# Minibinder substitutions against a JAB domain-containing protein

The binder covers a mixed surface on a JAB domain-containing protein from the TACK group: one face of a helix, neighbouring strands bearing charged and hydrophobic side chains, and a largely nonpolar loop. All structures and binding outcomes here are computed, not measured.

Target: MKIYFCENVLYSLLSYARDMHPREIFLLLRGKRFRDGFLIYEFLFPPLTTLGKGFVSFNPSMIPIDLTIIGSLHSHPSGILEPSVEDYSGMYGVIMVIIAYPYNGVDCIAVFDKDGRHVHFEVVESSKC

Starting binder: SRLERAEAMAERLGREQPDLAEYFDILIKILRKHNANIDVEQFDADLRKYLPPGNLPFGQAKFYFRLIMITPN

Backbone model:
Amino acid sequence: MKIYFCENVLYSLLSYARDMHPREIFLLLRGKRFRDGFLIYEFLFPPLTTLGKGFVSFNPSMIPIDLTIIGSLHSHPSGILEPSVEDYSGMYGVIMVIIAYPYNGVDCIAVFDKDGRHVHFEVVESSKC
Amino acid sequence: SRLERAEAMAERLGREQPDLAEYFDILIKILRKHNANIDVEQFDADLRKYLPPGNLPFGQAKFYFRLIMITPN
Repeated sequence: MKIYFCENVLYSLLSYARDMHPREIFLLLRGKRFRDGFLIYEFLFPPLTTLGKGFVSFNPSMIPIDLTIIGSLHSHPSGILEPSVEDYSGMYGVIMVIIAYPYNGVDCIAVFDKDGRHVHFEVVESSKC
Repeated sequence: SRLERAEAMAERLGREQPDLAEYFDILIKILRKHNANIDVEQFDADLRKYLPPGNLPFGQAKFYFRLIMITPN
């Protein structure tokens, strides 16, 4: 499985993470089949009623079934691009995307599967989205 | 136009995320005032009239503003 990010959506996300820093962010990933994988074309904020005290209290059973939501994204203000044990307990969908301080490019982004393995990703020009 | 695309996006996302619908309404109100001809600093200044800076909805509105402004027609 391979992941593709729409460039404009990804850059808007990095800007949002910088604006919220050091507050952690959490979003859902909307994707569609694209080439040999999925294209992430939209990020969604979870319903406010599904969030507890911060993003770690996310309750996925309160999300309506939506087959376009294929995973989640959260930020690490620490700068660490590796998932914690707690990150897997809240995983939604088939991928988890981590972005880390300083949020300034693709070197601050990592994609993981359910087994904690790195997933390859590419950035796709906005015209192809 | 950019404003028309922004209005369509806000309507769709406001239906999908009804607890965020009022924040989409604020976003569109500001964009209409300027016919979507503003930068992020002007948007931030106008947004402060409706929402406290640093809260979650403030940051989310700026996210969508940037997305609208950098998306091609």

## R to E at position 12, G to V at position 59

This candidate scores below the starting design and has no reliable pose. Binder R12 originally forms a salt bridge with target E42, which glutamate would probably repel. Valine also adds bulk where G59 grazes target Y16 and M20.

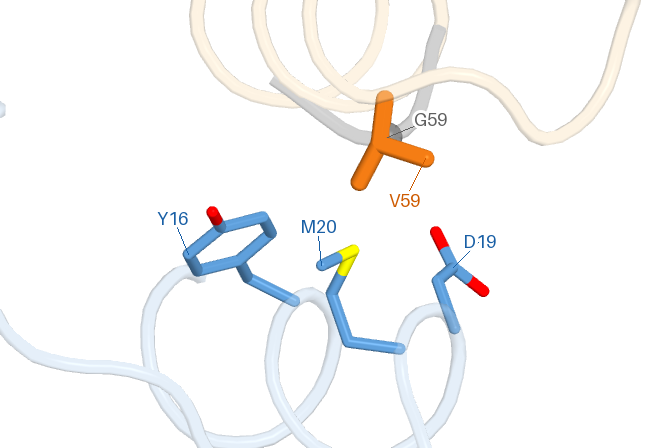
G to V at position 59, with the old residue gray, the new orange, and target Y16, D19 and M20 blue. Each close-up shows one of several predicted models, with close polar atoms joined by dashes; the text follows the consensus of the predictions, so the two can differ.

## R to K at position 12, Q to F at position 17, P to T at position 72

These substitutions also score below the start, with placement uncertain. Lysine keeps the positive charge, but phenylalanine cannot reproduce the hydrogen bond from Q17 to the backbone of target F45. The original P72 only brushes target S126.

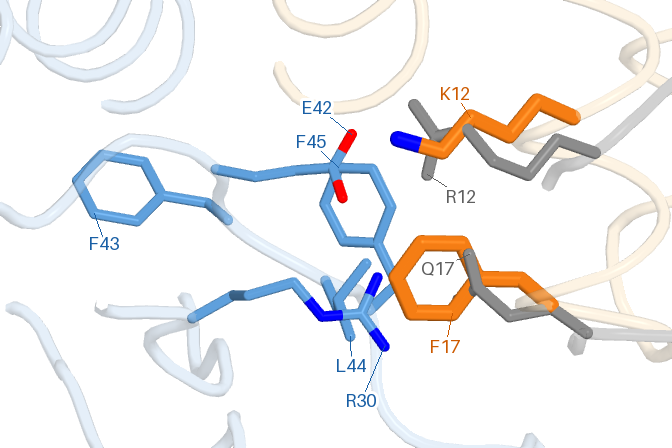
Substitutions at positions 12 and 17, overlaid on the earlier pose near target R30, E42 and F45.

## R to L at position 12, L to Y at position 56

The pair scores below the start and yields no dependable complex. Leucine forfeits the charge pairing with target E42, while tyrosine enlarges a side chain that skims target Y16, M20, R23 and L48. Either could be responsible.

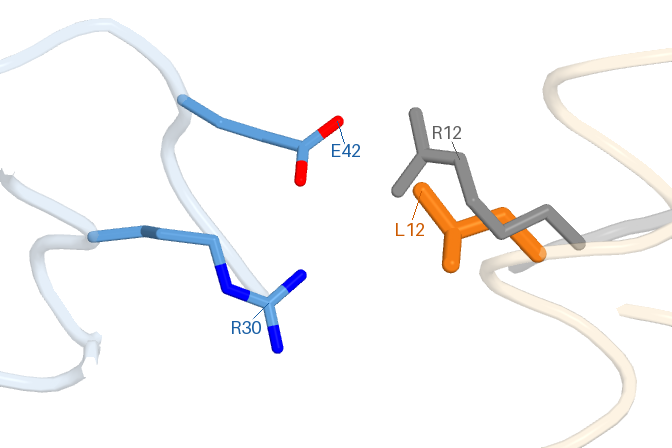
R to L at position 12, overlaid on the earlier pose near target R30 and E42.

## E to D at position 16, F to V at position 63

This candidate scores about level with the start and is not kept. Aspartate preserves the salt bridge to target R30 without sitting close to the like charge of target E42. Valine retains phenylalanine's contacts with target S12, Y16, F43 and F45 but loses target L13, suggesting that the ring is dispensable.

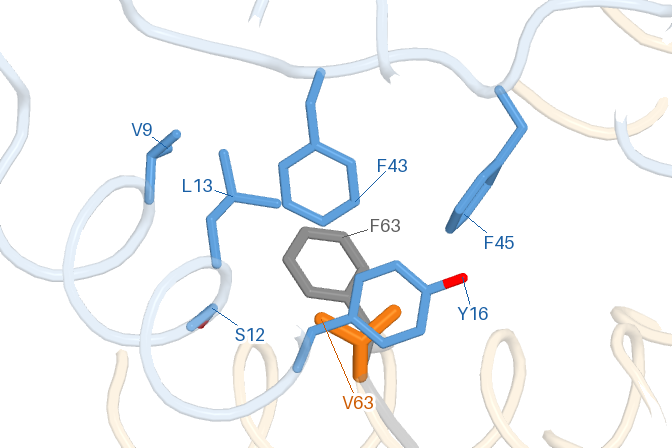
F to V at position 63, among target S12, L13, Y16, F43 and F45.

## D to M at position 19, K to H at position 62, R to H at position 66

Together these score below the start, leaving the pose unresolved. Binder K62 and R66 form salt bridges with target D19, which mostly neutral histidines would probably weaken. Methionine replaces the binder's own D19, which meets target P47 and the backbone of target L48.

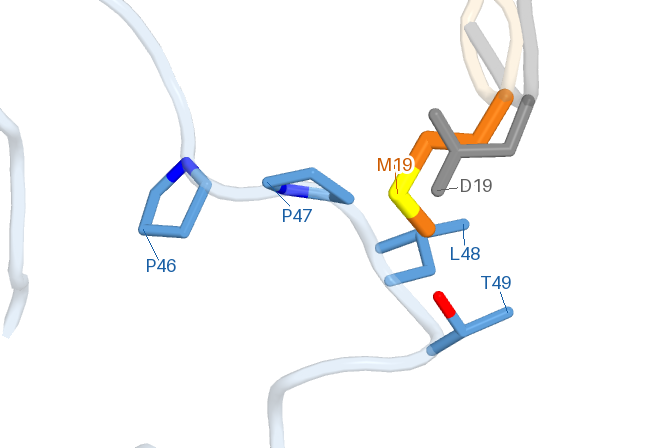
D to M at position 19, overlaid on the earlier pose near target P47 and L48.

## L to F at position 13, L to H at position 56

The result scores below the start. Both leucines make only glancing contact, L13 with target E42 and L44. With no trustworthy new pose, the contacts do not explain the decline.

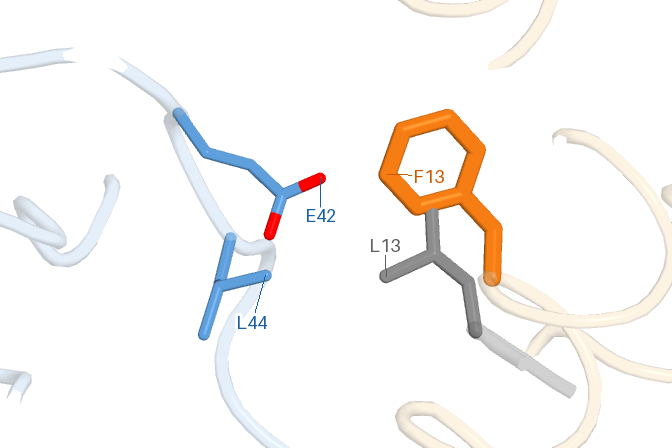
L to F at position 13, overlaid on the earlier pose near target E42 and L44.

## Y to W at position 64, L to N at position 67

This combination scores below the start and cannot be placed reliably. Tryptophan may crowd target F45, where Y64 rests, and polar asparagine may poorly replace leucine's packing against target N8, V9 and S12.

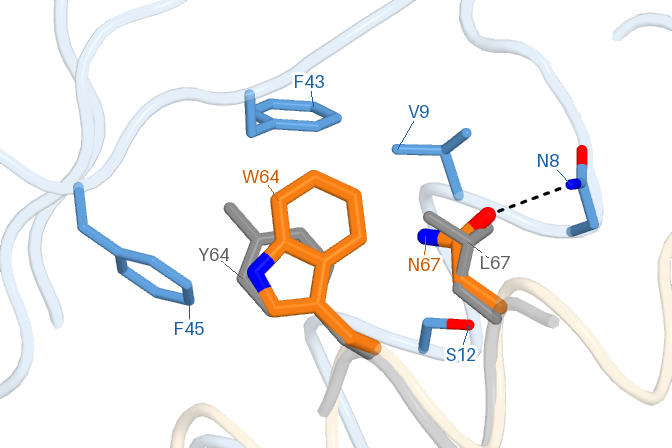
Substitutions at positions 64 and 67, beside target N8, V9, S12, F43 and F45.

## E to D at position 16, N to Q at position 55

The candidate scores below the start, without a settled pose. Aspartate is tolerated in the earlier pairing, which casts suspicion on glutamine. However, binder N55 has no persistent target contact, so the cause remains unclear.

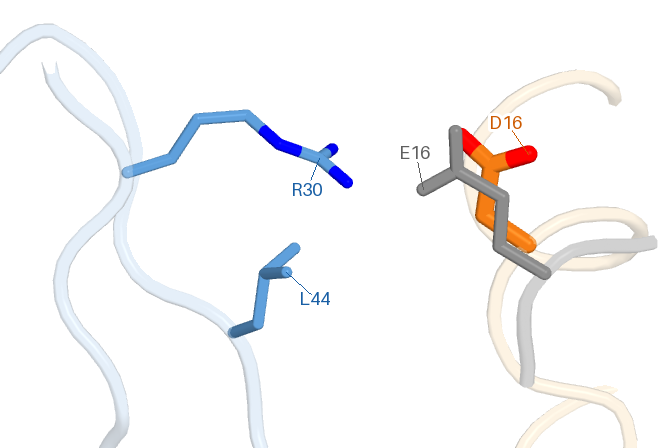
E to D at position 16, overlaid on the earlier pose near target R30 and L44.

## L to Y at position 13, D to Y at position 19, I to S at position 70

These score below the start, and the binder's placement is doubtful. The tyrosines add bulk near target L44 and P47, while serine shortens a side chain resting on target N8. Their effects cannot be separated.

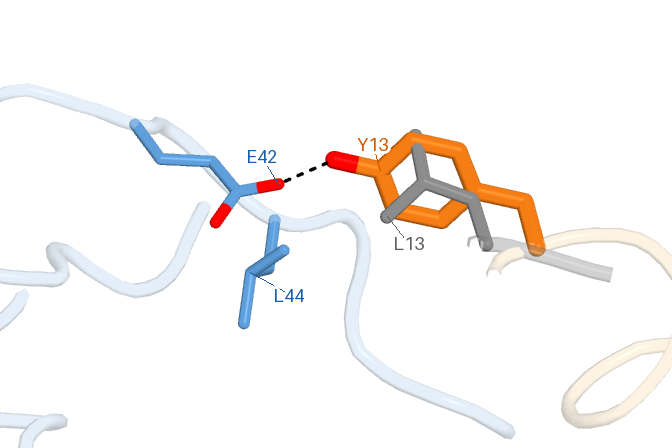
L to Y at position 13, beside target E42 and L44.

## N to S at position 55, F to A at position 63, Y to Q at position 64

Scoring far above the start, this becomes the best design so far. Binder A63 still touches target Y16 and F43 and gains a backbone hydrogen bond with target S12. Q64 stays against target F45, and S55 lightly meets target M20 and R23. Binder L67 trades target N8, V9 and S12 for contact with target E42. Shedding the aromatic rings may let the binder's fourth helix seat better, though no substitution is tested alone.

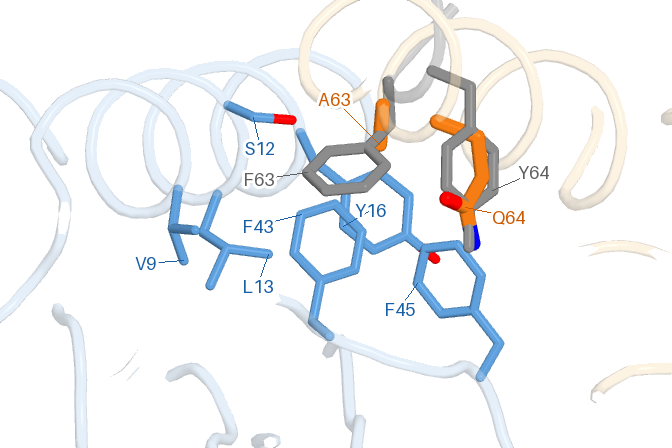
Substitutions at positions 63 and 64, facing target S12, Y16, F43 and F45.

## Q to G at position 17, L to F at position 67

This pair scores far below the best design so far, with no credible pose. Glycine removes the side chain that touches target L44 and hydrogen-bonds to the backbone of target F45, and it may loosen the binder's loop. Phenylalanine adds bulk where L67 meets target E42 and F43.

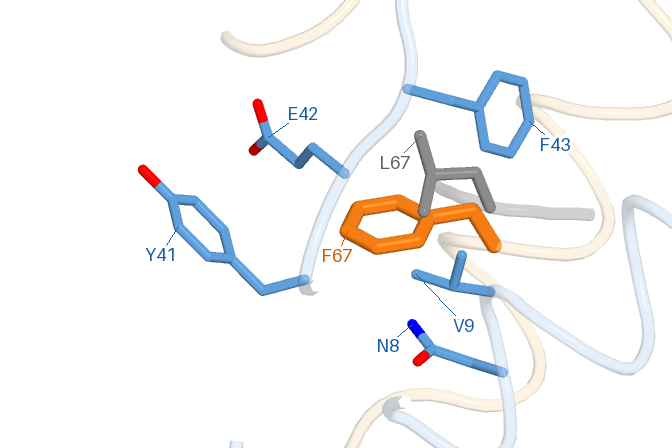
L to F at position 67, overlaid on the earlier pose near target V9, E42 and F43.

## S to D at position 55, I to Q at position 70

The candidate scores above the best design so far, and both substitutions carry forward. Q70 keeps isoleucine's contacts with target N8 and Y11, while binder Q64 gains packing against target F43 and a hydrogen bond to its backbone. D55 only grazes target R23, although their opposite charges may help.

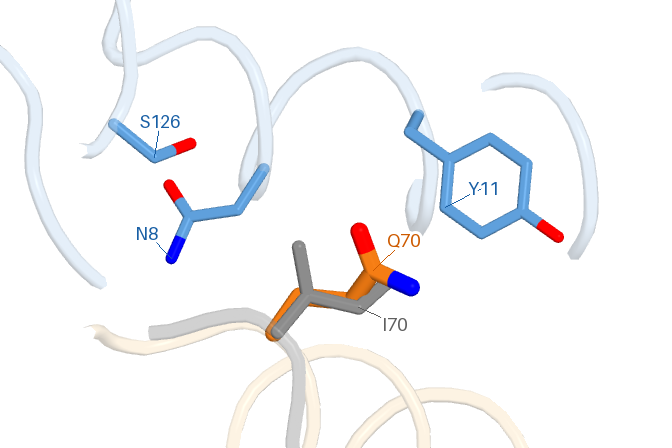
I to Q at position 70, beside target N8, Y11 and S126.

## D to A at position 19, K to L at position 62

These substitutions score far below the best design so far. Binder position 19 loses target P47, and position 62 loses its salt bridge to target D19. Neither replacement holds a steady contact, and new packing elsewhere, including binder L56 against target M20, apparently cannot compensate.

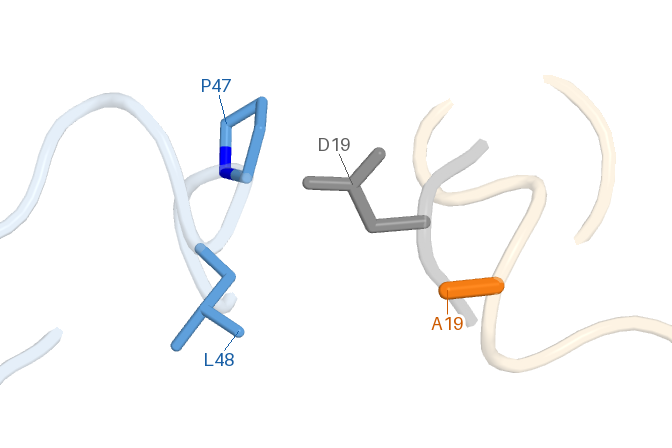
D to A at position 19, near target P47 and L48.

## E to S at position 16, R to V at position 66

This candidate also scores far below the best design so far. Serine gives up the salt bridge to target R30. Valine still touches target Y11 and S12 but cannot pair with target D19. The lost charge pairs probably outweigh new hydrogen bonds from binder D44 to target Y11 and S15.

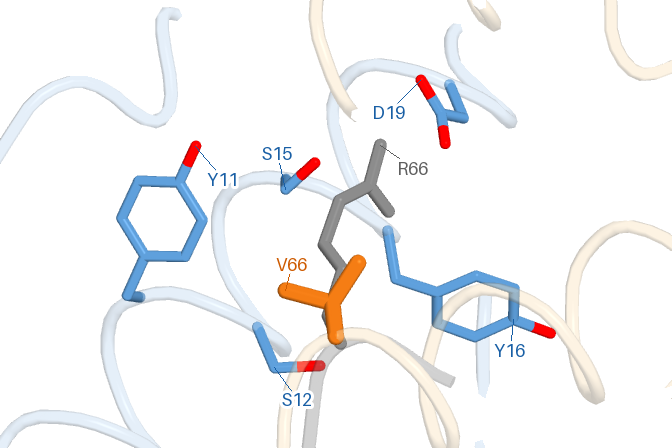
R to V at position 66, facing target Y11, S12, S15 and D19.

## A to M at position 61, Q to S at position 70

The pair scores above the best design so far and replaces it. S70 hydrogen-bonds to target N8 instead of packing against target N8 and Y11, while binder T71 loses its own bond to N8. A short hydroxyl side chain may suit this polar edge, so serine's earlier poor showing may reflect the accompanying tyrosines. Position 61 has no steady target contact before or after, so any contribution from it is unexplained.

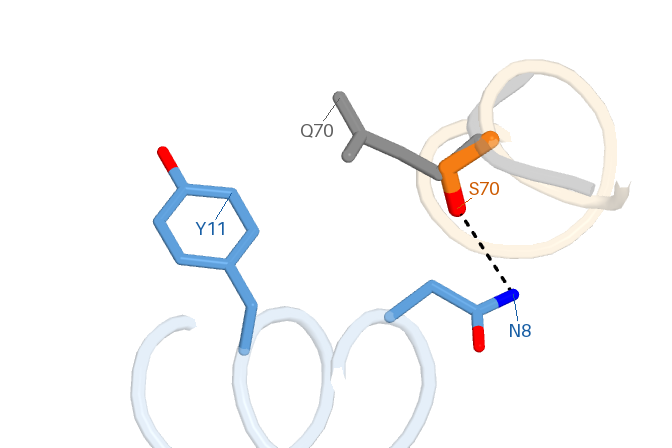
Q to S at position 70, beside target N8 and Y11.

## M to L at position 9, Q to I at position 64, L to F at position 67

This candidate scores about even with the best design so far and is not adopted. L9 has less contact with target E42, and I64 keeps its packing but loses the hydrogen bond to target F43. F67 adds contacts with target N8, V9 and S12, perhaps offsetting those losses. Its tolerance here points to glycine at position 17 as the likelier cause of the earlier large drop.

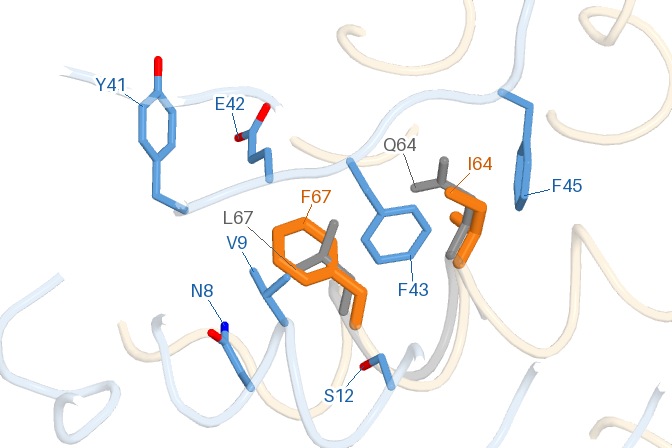
Substitutions at positions 64 and 67, among target N8, V9, S12, F43 and F45.

## What this target wants from a binder

The overall best design scores far above the start. It carries N to D at position 55, A to M at position 61, F to A at position 63, Y to Q at position 64 and I to S at position 70.

Final binder: SRLERAEAMAERLGREQPDLAEYFDILIKILRKHNANIDVEQFDADLRKYLPPGDLPFGQMKAQFRLIMSTPN

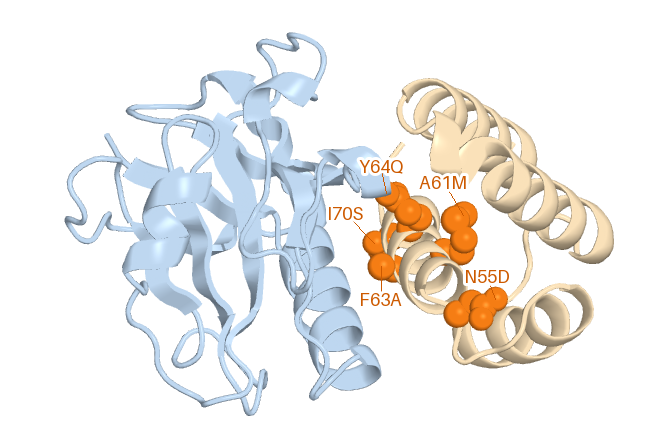
The final complex, with the target pale blue, the binder pale orange and side chains that differ from the start as orange spheres.

The predictions favor complementary charges: binder R12 opposite target E42, an acid at position 16 opposite target R30, and binder K62 and R66 opposite target D19. They also favor keeping binder Q17 and D19 along the target stretch from L44 to P47.

Against target Y16, F43 and F45, the preferred combination is a small residue at binder position 63 and glutamine at 64, supported by a hydrophobic side chain at 67. At position 70, a small polar residue appears to suit target N8.

Candidates that remove the salt bridges, replace binder Q17 or D19, or put rings at binder positions 13 or 56 all score lower. These are the changes to avoid, bearing in mind that each is judged alongside other substitutions.